The starting design is a nanobody directed at a zinc finger DksA/TraR C4-type domain-containing protein from Candidatus Moranbacteria.

Target sequence: MTPAVRKQVSEGIQRQLRAAEAKAKDDFTLILIRTRVRSAEKRVADETFGKCTIDNKTINLGVLQKDPSQPYCEECERRIAKIHKWLLKKLSESRKELDGITATTRSILKNDSAKTIGKEGDIVLPDVDVPNIRSGRLKQEIRQMEESLISMAKGEYDGACESCEEPIPEGRLKIFPGTKKCTTCAGGTKKERD

Starting nanobody: DVQLVESGGGLVQPGGSLRLSCAASGRTFTDYDYGWFRQAPGKAREFVVAIRFSGITLDAVSLEGRFTISRDNAKNTVYLQINSLRPEDTAVYYCASVRGGGGRRVKSPDAYDYWGQGTLVTVSS

The predicted pose of the binder on its target:
């Protein structure tokens, strides 16, 4: 890549960044945008720009003219776009659920009338362990989905199992888009030692 | 086509650090995936860490991020940084390479066409 072409590509990436930042509505979307741009700038600097990060195929020039930060070829992007859509949908749903659990727990703890006197005269406080356990699991699922989206923005994730590297079945990803393991590896049998 | 020569092995104390080098010769260095594997006595060769042709790195989850791969394109050299060394890290460490984009199984030794001779790392207390 000539210095002139490199400069032109870098300017295109920066225009894309400014346009996307102006449209972003939350902090996590900004993180994804900036991560994607930073990764693309690294590919320019190390002379790997324009190749698919999954299969090393040349990315179509017309695609790069519209989206200079694109890390994937068109074939890989078809699978990745599905997974990305499922991640965003499930992440939004999970964040709304977490907000609801948090509000419910706060209401329970403020309500003095929820205190009762047990049979032996002791004070019985409302049970908040179930909401706290659910919120803990939900927070973990949210982090997993966020990590997948960040890795995808870097060009590092296309829905492959982290253990065996085989594609996670699309049916599993549609239901559990934050999963990092295929069905076999999620069962844990591969980690048993003899 | 490609020749790989590891260096930097030796005797280290637990908790110490070590950097291994893998000098690559042959055609276009940046078109290849590179991996580090290790083999302890009596054990199978085990994946440690890899860097894809694109610069993306992958590591073994069981090694808890103590192993970092990097490359220097000007020197045609791949590095393995090993931190917080433990006695169980004692092994012969091998550098491997394969032309990039050919497979998704960079964690499998079977994915690699070219191997170095290995360099011994011994961790003793």
């Amino acid at each position: 890549m000539t210095p002139a072409v490199r400069k032109q590509v870098s300017e295109g990436i920066q225009r894309q960044l400014r346009a996307a930042e102006a449209k972003a509505k939350d902090d996590f979307t900004l993180i994804l945008i900036r991560t994607r741009v930073r990764s693309a700038e690294k590919r320019v600097a190390d002379e790997t720009f324009g190749k698919c990060t999954i299969d090393n195929k040349t990315i179509n020039l017309g695609v790069l003219q519209k989206d200079p930060s694109q890390p994937y070829c068109e074939e890989c992007e078809r699978r990745i776009a599905k997974i990305h859509k499922w991640l965003l949908k499930k992440l939004s749903e999970s964040r709304k659920e977490l907000d609801g659990i948090t509000a419910t727990t706060r209401s329970i703890l403020k309500n003095d009338s929820a205190k009762t006197i047990g049979k032996e005269g002791d004070i019985v406080l409302p049970d908040v362990d179930v909401p706290n356990i659910r919120s803990g699991r939900l927070k973990q699922e949210i982090r997993q989905m966020e990590e997948s989206l960040i890795s995808m923005a870097k060009g590092e994730y296309d829905g492959a199992c982290e253990s065996c590297e085989e594609p996670i079945p699309e049916g599993r990803l549609k239901i559990f888009p934050g999963t990092k393991k295929c069905t076999t590896c999620a069962g844990g049998t591969k980690k048993e030692r003899d | 086509d490609v020749q790989l020569v590891e260096s930097g092995g030796g005797l280290v104390q637990p908790g110490g650090s070590l950097r291994l080098s893998c000098a690559a010769s042959g055609r276009t260095f940046t078109d290849y995936d590179y991996g580090w594997f290790r083999q302890a006595p009596g054990k199978a060769r085990e994946f440690v860490v890899a860097i894809r042709f694109s610069g993306i790195t992958l590591d073994a989850v069981s090694l808890e991020g103590r192993f970092t791969i990097s490359r220097d394109n000007a020197k045609n050299t791949v590095y393995l940084q090993i931190n917080s060394l433990r006695p169980e890290d004692t092994a012969v460490y091998y550098c491997a390479s394969v032309r990039g984009g050919g497979g998704r199984r960079v964690k499998s030794p079977d994915a690699y066409d070219y191997w170095g001779q290995g360099t011994l790392v011994t961790v003793s207390s």

Residues are numbered sequentially along each chain, not by an antibody scheme. All structures and binding outcomes here are computational estimates, and none has been measured.

The nanobody sits on a set of target loops rich in acidic residues. In CDR1, D31 forms a salt bridge with target K51. In CDR2, R52 pairs with target E165, while F53, S54 and I56 lie against target T53, with F53 also reaching target N56 and I56 reaching target E156. In CDR3, V106 and K107 hydrogen-bond through their backbones to target E165, and K107 also rests against it and bonds to the backbone of target E162.

Each candidate carries mutations in the binder and is compared with the parent, the best design so far.

## Candidate 1

What do D31N and G100F do to the starting design?

Predicted binding is reduced, and no reliable pose emerges. In CDR1, neutral asparagine cannot keep D31's salt bridge with target K51. In CDR3, a bulky ring replaces a glycine that only grazed target N56. Either could be responsible.

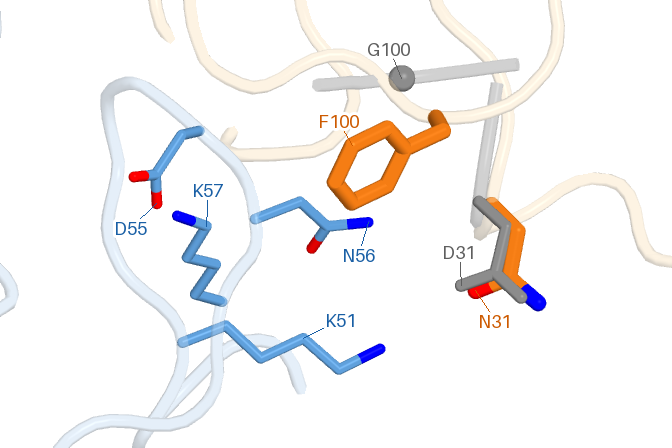
G100F and D31N overlaid on the parent's pose near target K51 and N56, with old side chains gray, new ones orange and target residues blue. Only one of the repeated predictions is pictured each time, with dashes for its possible hydrogen bonds; some don't hold up in repeat predictions, and the text doesn't count them.

## Candidate 2

How does the design fare with G101N and K107F, both in CDR3?

Predicted affinity decreases, with no dependable placement on the target. G101 lay lightly against target I54, D55 and N56. Phenylalanine lacks the charged, hydrogen-bonding tip of K107, so it plausibly suits the surface around target E162 and E165 less well.

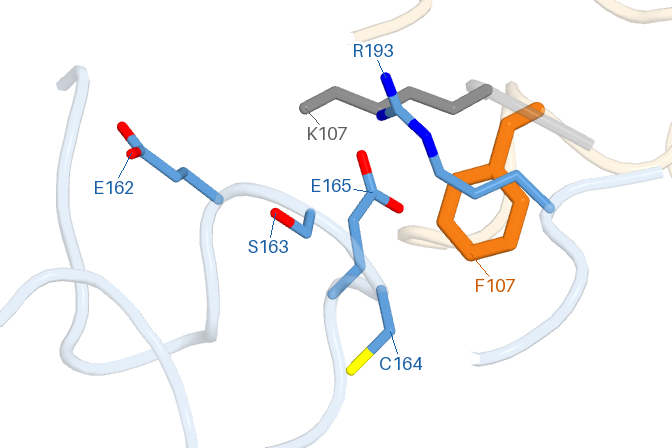
K107F beside target E162, S163, C164 and E165.

## Candidate 3

What follows from I56V with R105W?

Predicted binding is reduced, and the pose becomes uncertain. Valine shortens the CDR2 side chain that rested on target T53 and E156. R105 in CDR3 only brushed target E165 and E166, but tryptophan removes a positive charge near those acids, which may matter.

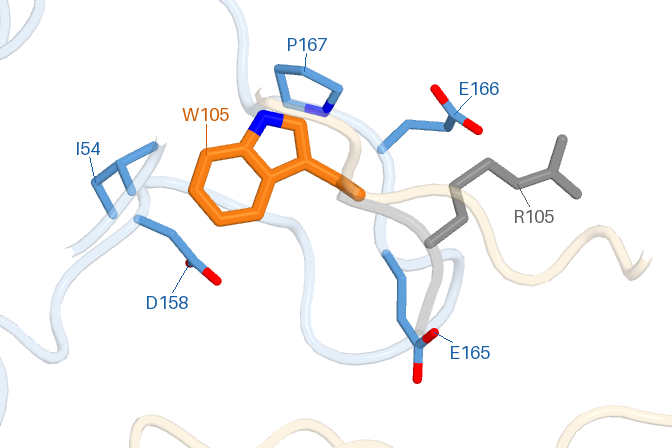
R105W near target E165, E166 and P167.

## Candidate 4

What happens when D31V accompanies I56L?

Predicted affinity falls, leaving no trustworthy pose. Valine offers target K51 no charge to pair with, and leucine alters the shape presented to target T53 and E156. Their effects cannot be separated.

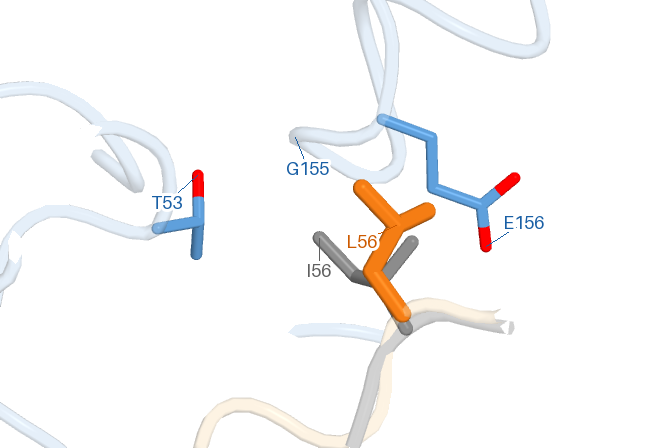
I56L overlaid on the parent's pose, near target T53, G155 and E156.

## Candidate 5

How do S54A and L58M in CDR2 affect the design?

Predicted binding is improved. A54 nestles against target T53 as serine did, and M58, like leucine, only skims target E165. R52 actually loses its salt bridge with target E165, so the contacts do not explain the gain. Both mutations are carried forward in the new parent.

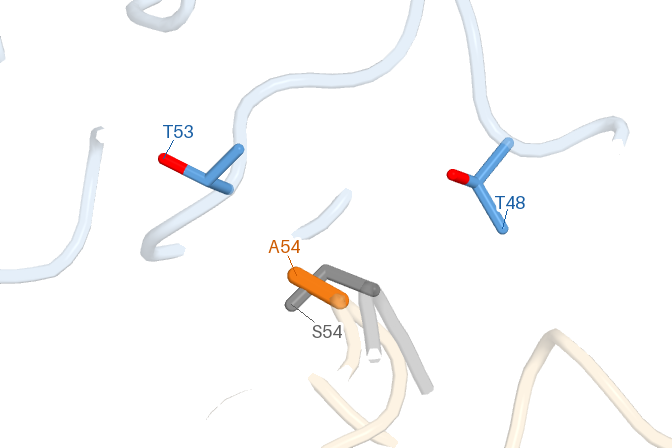
S54A with target T48 and T53.

## Candidate 6

What comes of combining F53V and K107F?

Predicted affinity decreases sharply, and no convincing pose remains. The parent's F53 ring spreads over target C52, T53, I54 and N56, an area valine is probably too small to cover. K107's side-chain hydrogen bonding is also removed, so neither mutation is isolated.

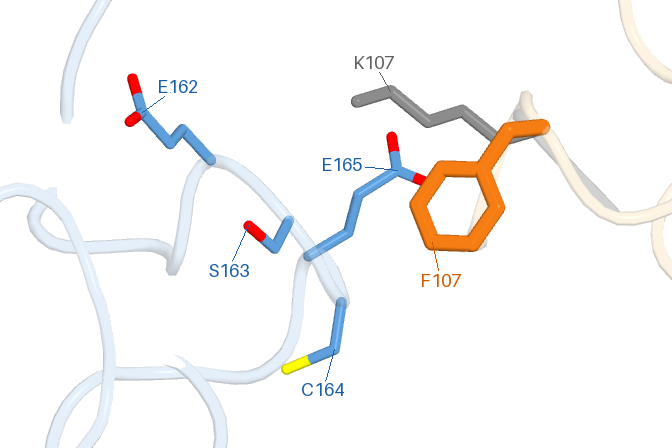
K107F overlaid on the parent's pose beside target E162 through E165.

## Candidate 7

What is the effect of D31N with K107L?

Predicted binding is greatly reduced, and the binder cannot be placed reliably. The mutations remove the charge that paired with target K51 and the amine near target E162 and E165. With leucine faring poorly like phenylalanine, a nonpolar side chain seems insufficient at 107, though both were tried alongside other mutations.

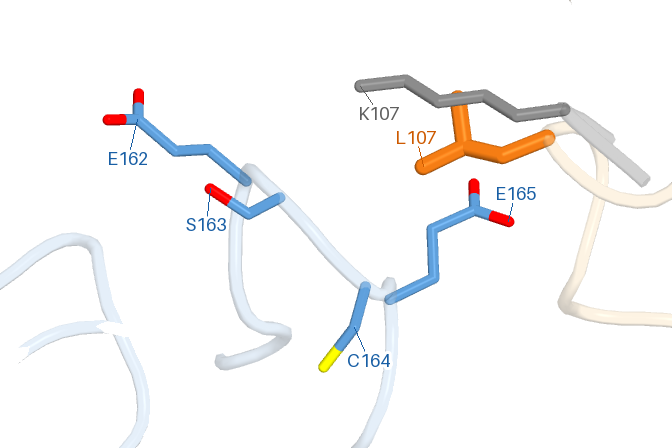
K107L next to target E162, S163, C164 and E165.

## Candidate 8

Where do F53W and R104Q leave the design?

Predicted affinity drops steeply, with no credible pose. Tryptophan is aromatic too, but may not fit where F53 lay along target C52, T53, I54 and N56. Glutamine also gives up the salt bridge between R104, in CDR3, and target D158.

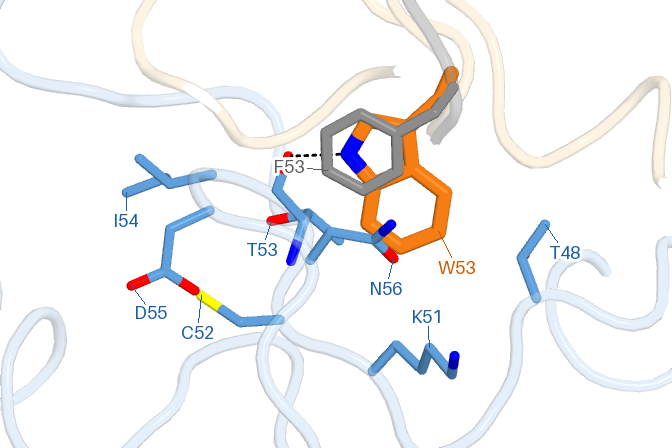
F53W with target C52, T53, I54 and N56.

## Candidate 9

How does the parent respond to D31W and G100F?

There is a large decrease in predicted affinity, and the pose is unresolved. D31's pairing with target K51 is given up, and a ring replaces the glycine that skirted target D55 and N56. Crowding and the missing charge are both possible causes.

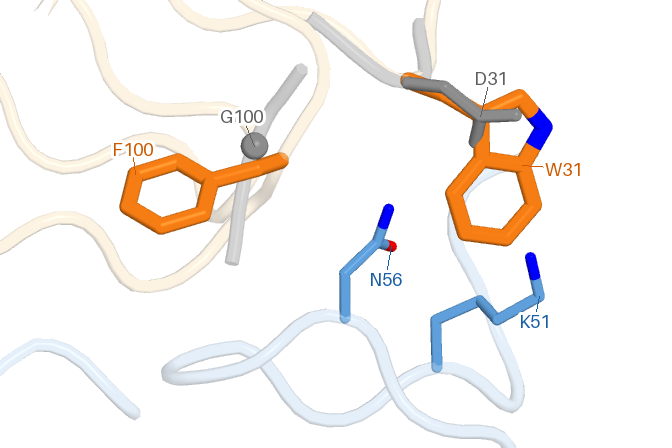
D31W and G100F overlaid on the parent's pose near target K51 and N56.

## Candidate 10

What results from A54W together with G100M?

Predicted binding is strongly reduced, with no reliable arrangement of the chains. A54 sat against target T53, and G100 just reached target D55 and N56. Both positions gain considerable bulk, perhaps more than the site can hold.

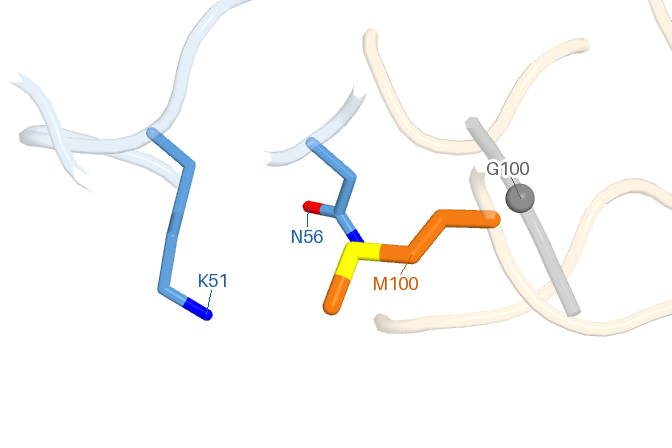
G100M overlaid on the parent's pose near target K51 and N56.

## Candidate 11

What do Y34M and I56R bring?

Predicted affinity increases. R56 keeps isoleucine's contact with target E156 and adds a salt bridge with target D158. The pose shifts, R104 gives up its own bridge to target D158, and R52 regains target E165. Position 34, in CDR1, has no lasting target contact before or after.

Arginine's reach and charge offer a likely explanation, since valine and leucine could supply neither, but an indirect effect of M34 remains possible. Both mutations pass into the new parent.

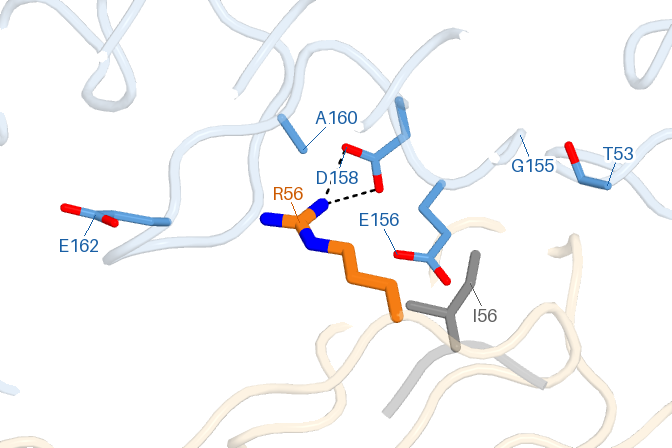
I56R with target E156, D158 and E162.

## Candidate 12

What happens with F53W and G103R?

Predicted binding is much reduced, and no dependable pose is found. F53 covered target T53, I54 and N56, while G103 in CDR3 had no stable contact. This repeated setback with tryptophan suggests a poor fit at 53, although losing glycine could also disturb the loop.

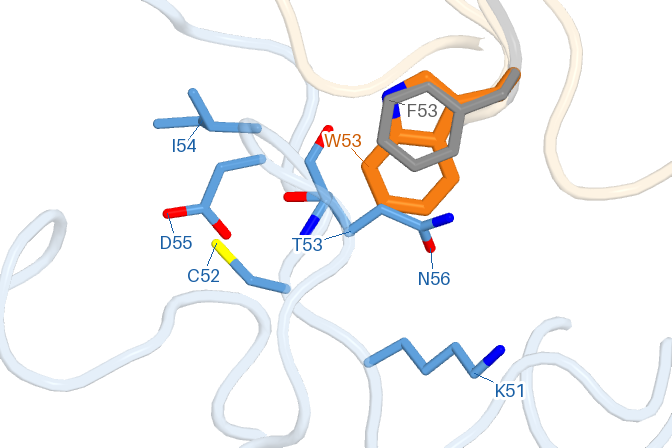
F53W overlaid on the parent's pose along target K51 through N56.

## Candidate 13

How does the pairing of D31Y and F53T turn out?

Predicted affinity decreases, and the binder adopts a different pose. In this parent, D31 hydrogen-bonds to target N56, and F53 lies on target T53, I54 and N56. Neither replacement keeps a steady contact, suggesting that one or both original residues help set the binder's position.

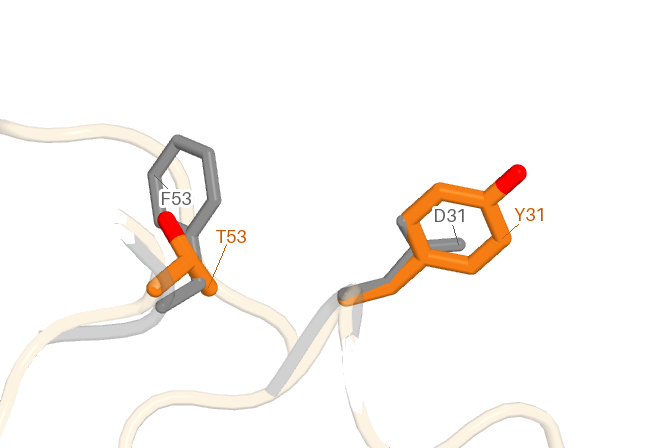
F53T and D31Y with the parent overlaid on the new pose, where no target residue is near enough to draw.

## Candidate 14

What is the outcome of A54H with S108R?

Predicted affinity falls markedly, without a trustworthy pose. Histidine puts a ring where alanine's methyl group met target T53, and may crowd it. S108 in CDR3 had no lasting contact, so arginine's role is unclear.

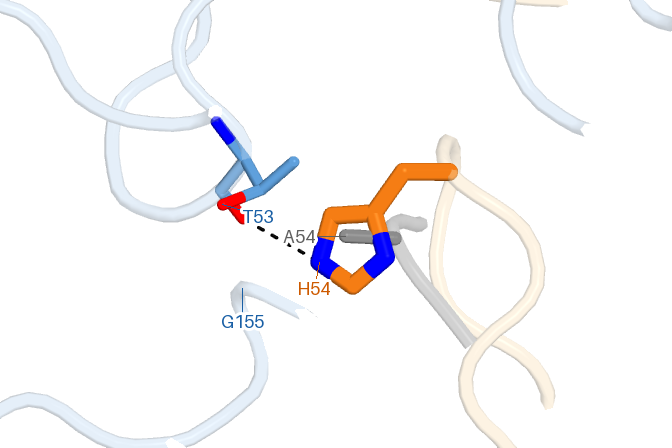
A54H near target T53 and G155.

## Candidate 15

What changes with T30S and A54N?

Predicted binding is greatly reduced, and the placement becomes unreliable. Serine trims a methyl group from T30, which rested on target T48 from CDR1. Asparagine enlarges the side chain facing target T53. Together with the tryptophan and histidine results, this suggests that 54 has room only for something like serine or alanine.

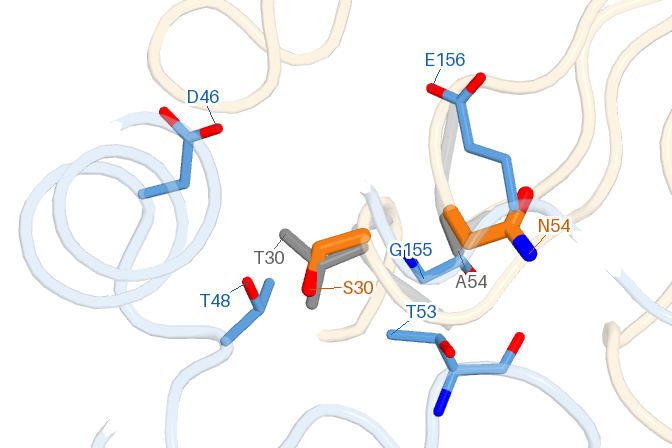
A54N and T30S overlaid on the parent's pose near target D46, T48 and T53.

## Candidate 16

How do R52H and G101N play out?

Predicted affinity decreases substantially, with no convincing pose. Histidine is shorter than arginine and mostly neutral, a poor substitute in the salt bridge with target E165. Yet candidate 5 did well without that bridge, so replacing G101, close to target I54 and D55, may contribute too.

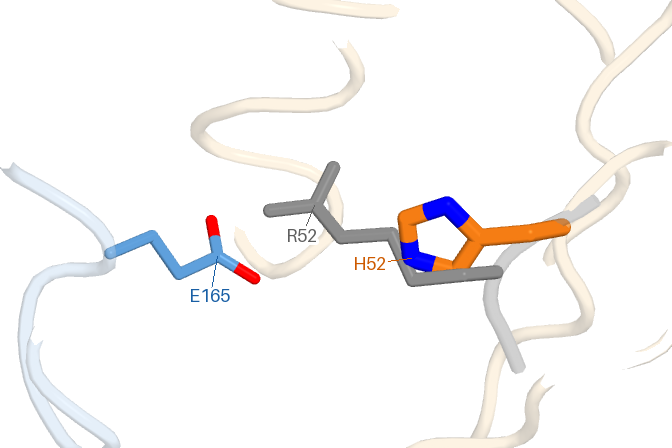
R52H with target E165.

## Candidate 17

What effect do R104K and A111D in CDR3 have?

Predicted binding is improved. K104 only grazes target E165, as arginine did, and position 111 has no steady target contact either way. The gains appear elsewhere: R56 hydrogen-bonds to the backbone of target E156, and framework N73 to the backbone of target D46. A subtle reseating may explain this, though neither mutation can be credited alone. Both stay in the new parent.

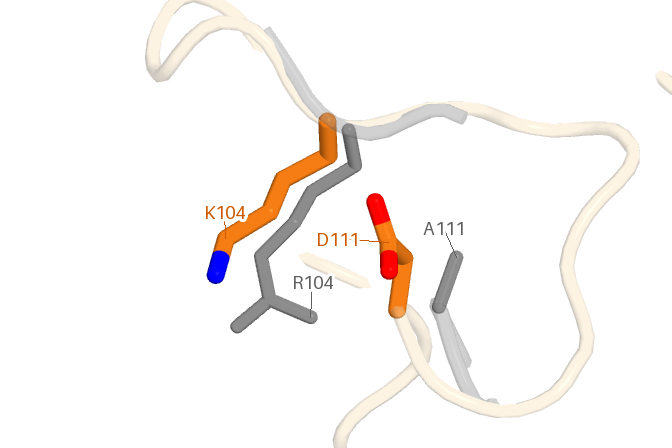
R104K and A111D, with no target residue close enough to show.

## Candidate 18

What follows when T30S is combined with K104R?

Predicted binding is reduced. S30 only brushes target T48, where threonine sat firmly, and R104 loses lysine's light contact with target E165. The hydrogen bonds from R56 and N73 to the target's backbone also disappear. Either the missing methyl group or the return to arginine could have unsettled the fit.

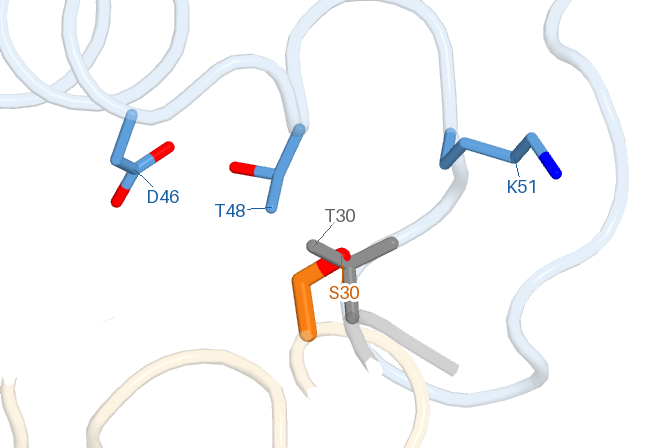
T30S near target D46, T48 and K51.

## The best design

Candidate 17 is the best overall, carrying Y34M, S54A, I56R, L58M, R104K and A111D. Its predicted binding is greatly improved over the start, and its interface is modelled with confidence.

Final nanobody: DVQLVESGGGLVQPGGSLRLSCAASGRTFTDYDMGWFRQAPGKAREFVVAIRFAGRTMDAVSLEGRFTISRDNAKNTVYLQINSLRPEDTAVYYCASVRGGGGKRVKSPDDYDYWGQGTLVTVSS

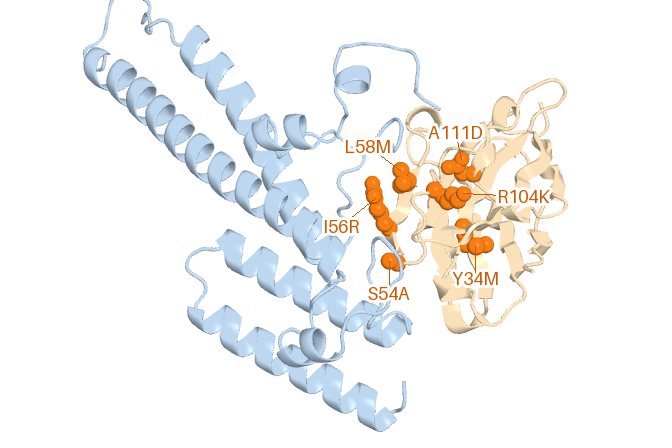
The whole final complex, with the target pale blue, the binder pale orange and side chains that differ from the start as orange spheres.

## What this target wants

Because mutations came in pairs, preferences at single positions remain inferences. The predictions favor long, positively charged side chains facing the target's acidic loops. R56 pairs with target D158 and bonds to the backbone of target E156, R52 pairs with target E165, and R105 with target E166. K107 reaches the backbone of target E162, while the backbones of V106 and K107 hold target E165.

Along the target's other loop, the predictions favor a close fit: phenylalanine at 53 across target T53, I54 and N56, a small alanine at 54, and threonine at 30 against target T48. Aspartate at 31 suits target K51 and N56, and framework N73 adds a bond to the backbone of target D46.

The predictions argue against removing the charge at 31, 52, 105 or 107, making 53 larger or smaller, adding bulk at 54, or replacing the glycines at 100, 101 and 103. Even a residue with little target contact may matter for how the binder sits.